A proline sits within a helix on the target, a LysR-type helix-turn-helix domain protein from Actinomycetes, with a tyrosine beside it. From that pair the site runs along a stripe of hydrophobic side chains bordered by charged ones.

The target sequence is: MDVTLLSAFVRVSEIGSISEAAPVLGYSQPGLSQRIQSLERRLGCRLFERGPQGVQLTDTGAAVLPYARILLTVADELAATARRPVG

The binder is an antibody Fv, which starts as: VH: QVQLVESGPEMRKPGESLKISCKTSGYTSLPYLLAWVRQLPGKGLQWMGIIVPKLGIIRYHPSVQGHVTMSTDSSLTTAYLQWSSLKASDTGIYYCAREDDPLIGNRALGSWGQGTLVTVSS VL: DIQLTQSPDSLAVSLGERATINCKSSQSLFHKDLGHNLLAWYQHKSGQPPKLLFFWASNRASGVSDRFSGSGSGTDFTLTIDNLQAEDVALYYCQHGNLFQMNFGQGTKLEIK

Structures here are computed, and every verdict on binding comes from a prediction about the interface, with nothing measured. Numbering is sequential along each chain, not by an antibody scheme. Antibody residues are marked heavy or light, and unmarked ones are the target's. Each round mutates the parent sequence, the best design so far, and is compared with it.

Round 1 is heavy Pro31→Ala, in CDR-H1, where the proline rests against the target's Pro66, Tyr67 and Ile70. Predicted affinity is far lower, and the model cannot place the variant with confidence. Alanine probably gives up both the ring that fits this hydrophobic patch and the backbone restraint that shapes the loop.

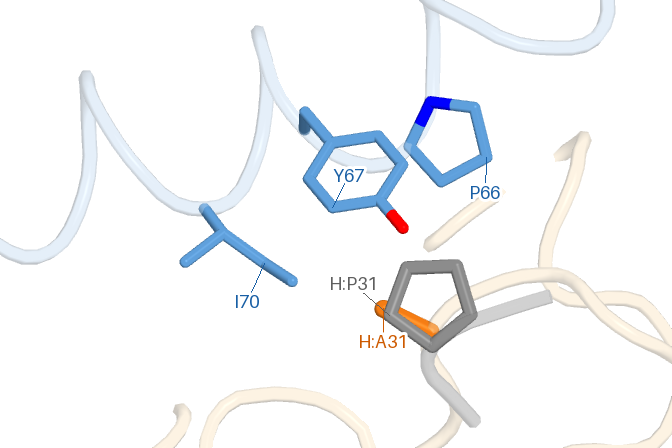
Heavy Pro31→Ala overlaid on the parent's pose near Pro66, Tyr67 and Ile70, with the old side chain gray, the new one orange and target residues blue. Dashes in these pictures mark polar contacts in a single prediction; the description keeps to bonds found in a majority of the models.

Round 2 combines light Asp33→Thr in CDR-L1 with light Leu99→Tyr in CDR-L3. The aspartate touches Leu72 and makes a backbone hydrogen bond with Ser7, while the leucine lies on Ile70 and Thr73. The pair ranks worse. No reliable pose emerges, so although a tyrosine might crowd the leucine's space, either mutation could be responsible.

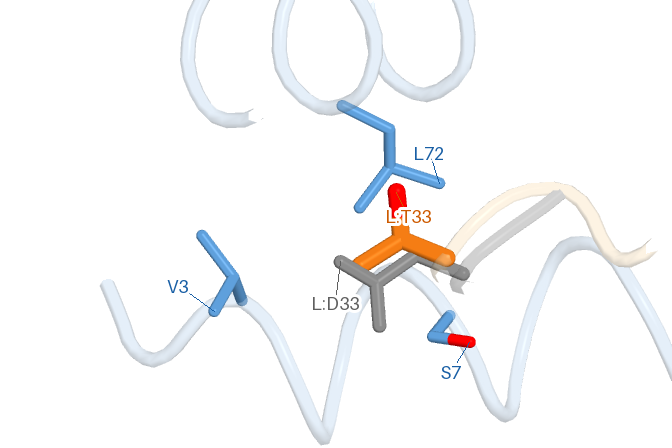
Light Asp33→Thr beside the target's Val3, Ser7 and Leu72.

In round 3, light Asp33→Tyr comes with light Gly35→Tyr. The aspartate has its contacts with Ser7 and Leu72, and the glycine only grazes Arg11. Predicted affinity is higher, and this becomes the parent sequence. Light Tyr33 keeps the backbone bond to Ser7 and covers Val3 as well as Leu72, while light Tyr35 reaches Arg11 and Leu25. Aromatic rings plausibly suit these partly greasy surfaces, though the round cannot apportion the gain.

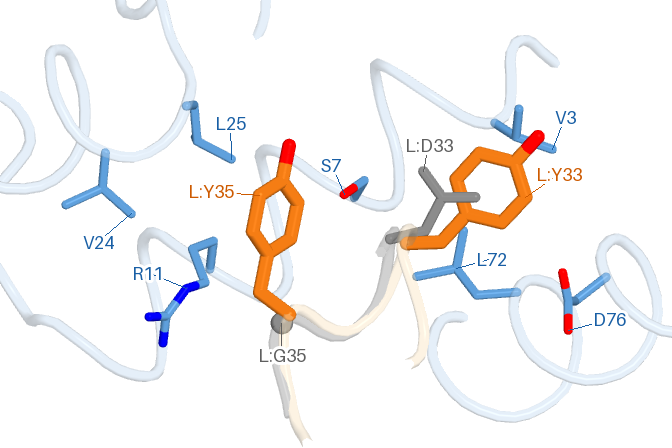
Light Asp33→Tyr and light Gly35→Tyr among the target's Val3, Ser7, Arg11, Leu25 and Leu72.

Round 4 tries heavy Ile104→Trp in CDR-H3, at a residue whose contact is a backbone hydrogen bond with Arg69. The ranking is essentially unchanged, so the parent stays. Tryptophan preserves the bond and adds packing against Glu14 and Leu65, but the extra contact apparently buys nothing.

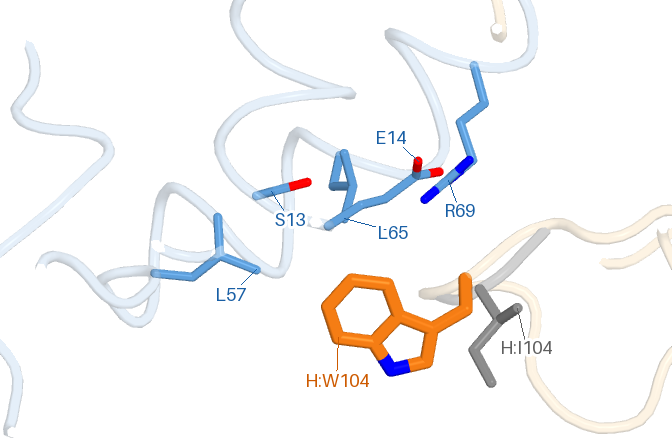
Heavy Ile104→Trp near the target's Glu14, Leu65 and Arg69.

Round 5 pairs heavy Gly105→Tyr with light Leu34→His. The glycine brushes Arg69, and the leucine sits on Arg69 and Leu72. This variant ranks far worse, and its placement is uncertain. A bulky ring may not fit where the glycine was, or a polar histidine may be a poor substitute against Leu72.

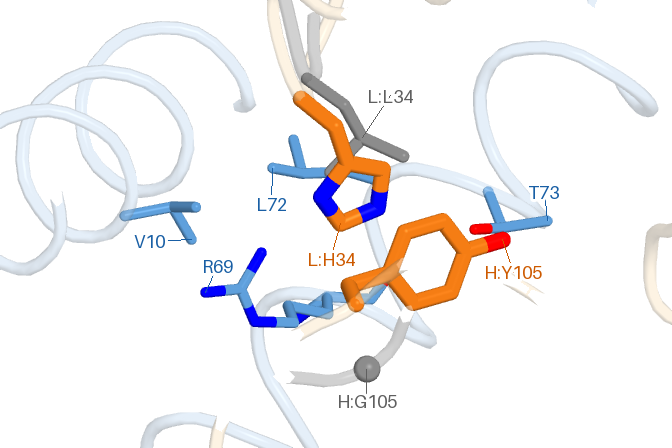
Light Leu34→His and heavy Gly105→Tyr overlaid on the parent's pose near Val10, Arg69, Leu72 and Thr73.

Heavy Pro31→Arg and light Phe100→Trp make up round 6. The proline occupies the patch around Pro66, and the phenylalanine, in CDR-L3, leans on Val74 and Glu77. Predicted affinity is much lower, with no trustworthy pose. Given round 1, losing the proline could be enough, which leaves the tryptophan's effect unknown.

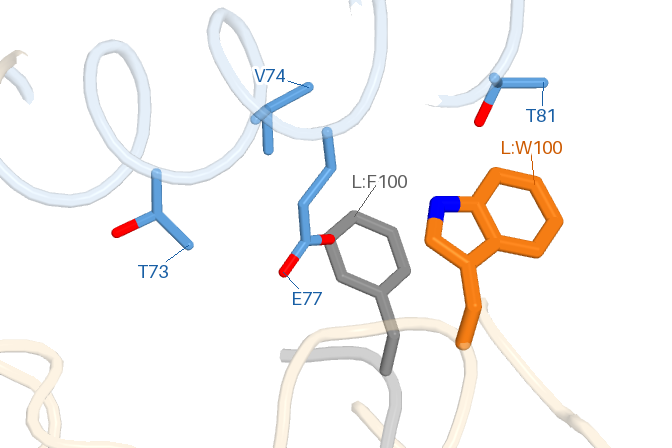
Light Phe100→Trp beside the target's Thr73, Val74, Glu77 and Thr81.

Round 7 makes two CDR-H3 mutations, heavy Leu103→Glu and heavy Arg107→Lys. The leucine packs against Ala62 and Pro66 and has a backbone bond with Arg69; the arginine skims Pro66, Arg69 and Ile70. Together they rank worse, and the complex is not confidently modelled. I suspect the cost of putting a carboxylate on a nonpolar surface, but the lysine is not cleared.

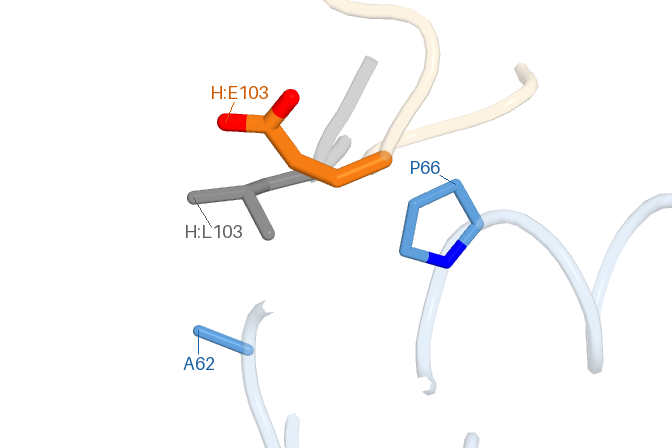
Heavy Leu103→Glu next to the target's Ala62 and Pro66.

In round 8, heavy Pro31→Ala is joined by heavy Lys54→Asn in CDR-H2. The proline contacts Pro66, Tyr67 and Ile70, whereas the lysine only just reaches Tyr67. The result is lower predicted affinity. Neither new residue holds a consistent contact, and heavy Leu30 loses Pro66, suggesting that the proline also helps position its neighbour.

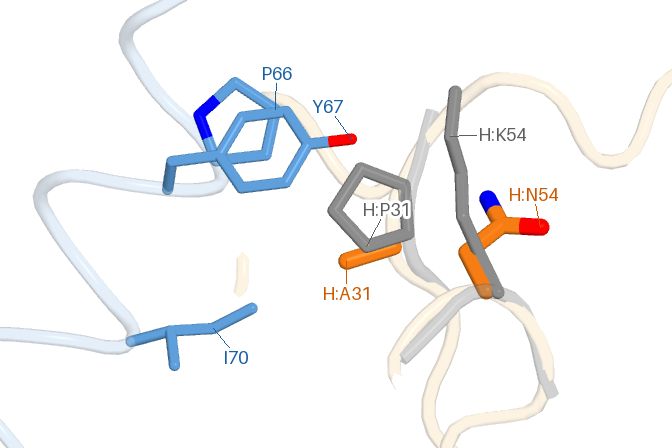
Heavy Pro31→Ala and heavy Lys54→Asn with the target's Pro66, Tyr67 and Ile70.

Round 9 brings heavy Ile104→Glu and light His36→Leu. The isoleucine has its backbone bond with Arg69, and the histidine, in CDR-L1, both packs against Glu14 and hydrogen-bonds to it. The design ranks far worse and has no dependable pose. Leucine cannot replace the histidine's hydrogen bond, and the new glutamate might be repelled by Glu14, so both are plausible causes.

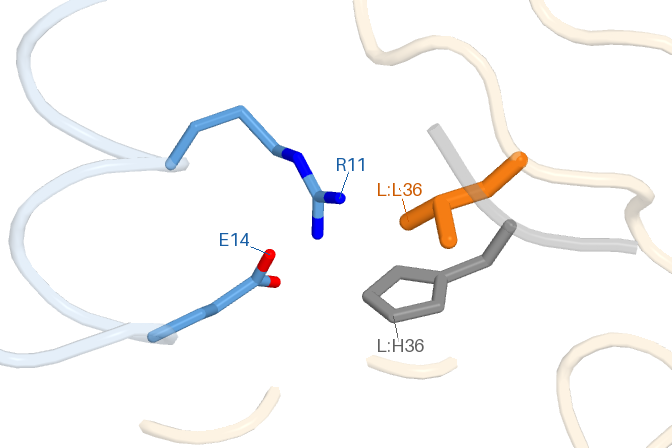
Light His36→Leu near the target's Arg11 and Glu14.

For round 10 the mutations are heavy Pro31→Gly, at the Pro66 patch, and heavy Ile104→Leu, at the backbone bond with Arg69. Predicted affinity comes out lower. The leucine keeps that bond, but the glycine makes no lasting contact and heavy Leu30 again leaves Pro66. Heavy Tyr32 picks up Pro66 and Ile70, as though a looser loop had rearranged without making up the loss.

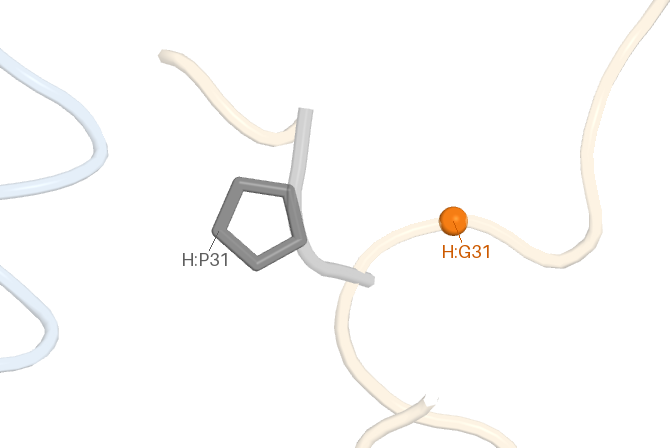
Heavy Pro31→Gly with the old binder overlaid on the new pose and no target residue near enough to draw.

Round 11 is heavy Arg107→Trp, replacing a side chain in only glancing contact with Pro66, Arg69 and Ile70. It ranks better and is carried forward. The indole packs against Arg69 and Ile70. It likely helps by covering hydrophobic surface, and perhaps by removing a positive charge from beside the target's arginine.

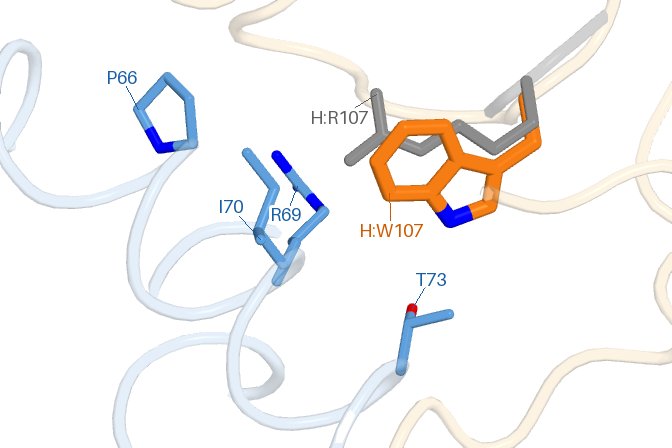
Heavy Arg107→Trp with the target's Pro66, Arg69, Ile70 and Thr73.

Round 12 couples light His36→Ser with light Asn98→Asp. The histidine hydrogen-bonds to Glu14, and the asparagine, in CDR-L3, is at the fringe of Thr73. Predicted affinity is far lower. The serine has no stable target contact and the aspartate remains marginal, although light Tyr33 gains Ala75 and Asp76. Serine is probably too short to reach Glu14, which would fit round 9, but the added negative charge may also matter.

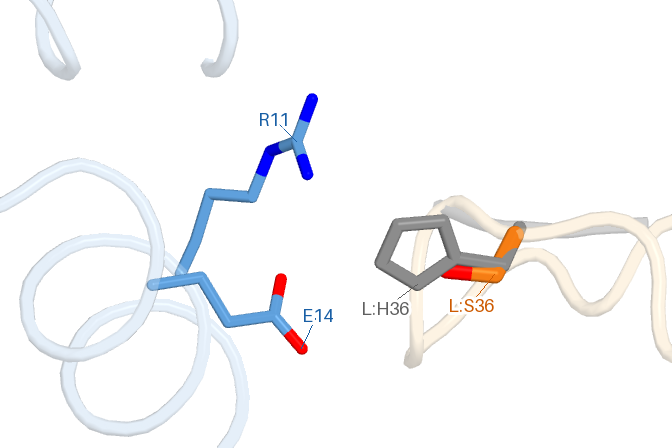
Light His36→Ser near the target's Arg11 and Glu14.

Round 13 combines heavy Pro31→Ala with light Leu34→Pro, changing the residue on Pro66, Tyr67 and Ile70 and the one on Arg69 and Leu72. The combination ranks much worse. The alanine only brushes Pro66 and Tyr67, and the new proline hardly meets Arg11, Glu14 or Arg69. Light His31 trades packing on Asp76 for a hydrogen bond, and light Tyr33 loses Val3 and its backbone bond, now merely packing against Ser7. The proline may distort CDR-L1, on top of the alanine's likely cost.

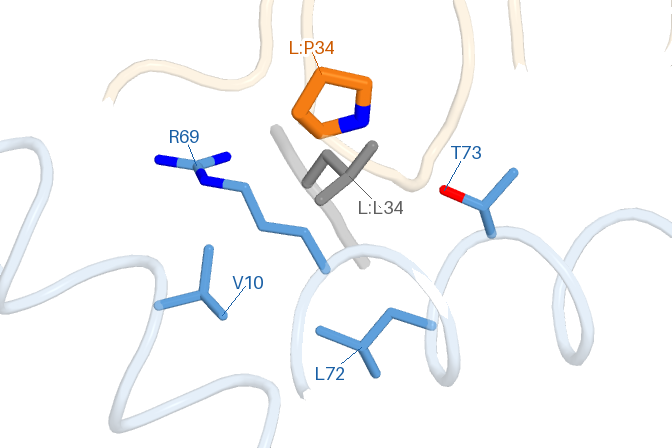
Light Leu34→Pro among the target's Val10, Arg69, Leu72 and Thr73.

Round 14 tests light His31→Thr, at a CDR-L1 residue lying against Asp76. Predicted affinity is higher, making this the new parent sequence. Threonine keeps that contact, and the changes appear around it. Light Lys32 gains a backbone hydrogen bond with Asp76, light Tyr33 reaches Ala75, and heavy Trp107 hydrogen-bonds to Thr73, while heavy Leu55 lets go of Tyr67. My reading is that the smaller side chain lets the loop settle closer to the helix.

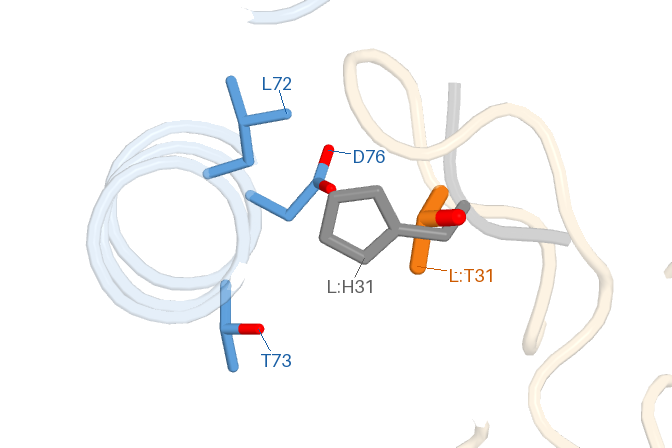
Light His31→Thr beside the target's Leu72, Thr73 and Asp76.

In round 15, heavy Ile104→Leu is made alone, where isoleucine has the backbone bond with Arg69. The variant ranks about level with the parent and is not kept. The leucine has only faint contact with Glu14 and Arg69. This position seems indifferent among the hydrophobic side chains tried, which points to the glycine as the likelier problem in round 10.

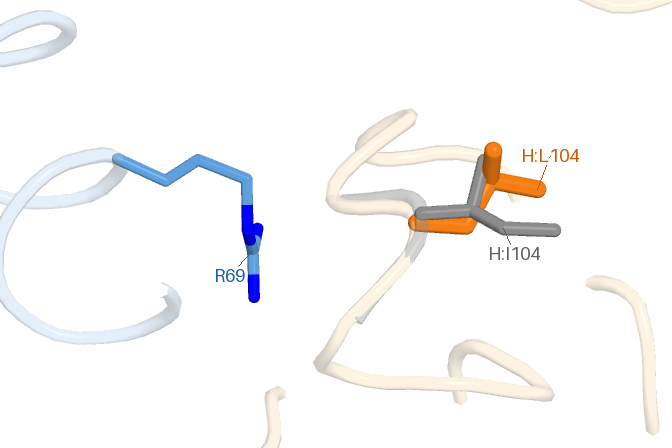
Heavy Ile104→Leu next to the target's Arg69.

Round 16 makes light Gln27→Glu and light Tyr35→Gly, both in CDR-L1. The glutamine just reaches Arg84, in a target loop beyond the helix, and the tyrosine packs against Arg11 and Leu25. The pair ranks better, and both mutations enter the parent sequence. The glutamate forms a salt bridge with Arg84, while the restored glycine only grazes Arg11. The charge pair is the natural explanation, though it is not isolated. Light Tyr35 is dispensable here, hinting that light Tyr33 mattered more in round 3.

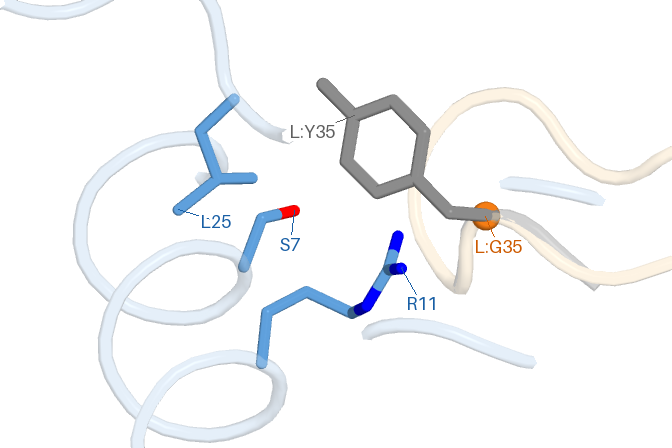
Light Tyr35→Gly near the target's Ser7, Arg11 and Leu25.

Round 17 is light Tyr33→Lys. The tyrosine by now touches Val3, Leu72, Ala75 and Asp76, with backbone hydrogen bonds to Ser7 and Asp76. Predicted affinity is far lower. Lysine keeps all the same partners, so the contacts do not explain the drop. Possibly a flexible, charged chain fills this largely nonpolar spot less well than a ring.

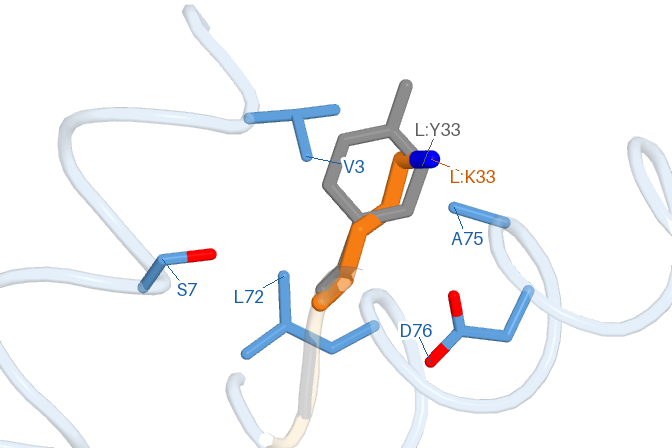
Light Tyr33→Lys among the target's Val3, Ser7, Leu72, Ala75 and Asp76.

The best design is the one from round 16, which ranks far better than the start and has a confidently predicted interface. It carries heavy Arg107→Trp with light Gln27→Glu, light His31→Thr and light Asp33→Tyr.

Its sequence is: VH: QVQLVESGPEMRKPGESLKISCKTSGYTSLPYLLAWVRQLPGKGLQWMGIIVPKLGIIRYHPSVQGHVTMSTDSSLTTAYLQWSSLKASDTGIYYCAREDDPLIGNWALGSWGQGTLVTVSS VL: DIQLTQSPDSLAVSLGERATINCKSSESLFTKYLGHNLLAWYQHKSGQPPKLLFFWASNRASGVSDRFSGSGSGTDFTLTIDNLQAEDVALYYCQHGNLFQMNFGQGTKLEIK

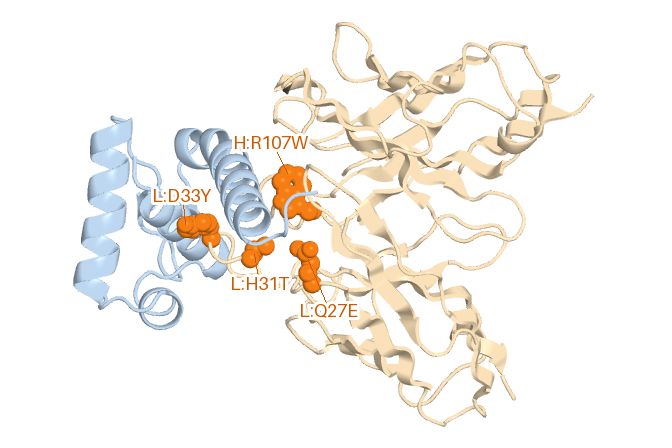
The whole final complex, with the target pale blue, the binder pale orange and side chains that differ from the start as orange spheres.

For this target, the predictions favor nonpolar cover along the helix, with polar partners at its edges. The clearest preferences are proline at heavy 31 against Pro66, Tyr67 and Ile70, tryptophan at heavy 107 over Ile70 and Thr73, tyrosine at light 33 by Val3 and Leu72, and a compact threonine at light 31 beside Asp76. On the evidence of paired mutations, they also favor keeping the leucines at heavy 103, light 34 and light 99, the phenylalanine at light 100 on Val74, a histidine at light 36 for Glu14, and an acidic residue at light 27 for Arg84. Extra bulk at heavy 104 or light 35 appears unnecessary. What the predictions discourage is replacing heavy Pro31, putting charge on the hydrophobic patches, and giving up the hydrogen bond to Glu14.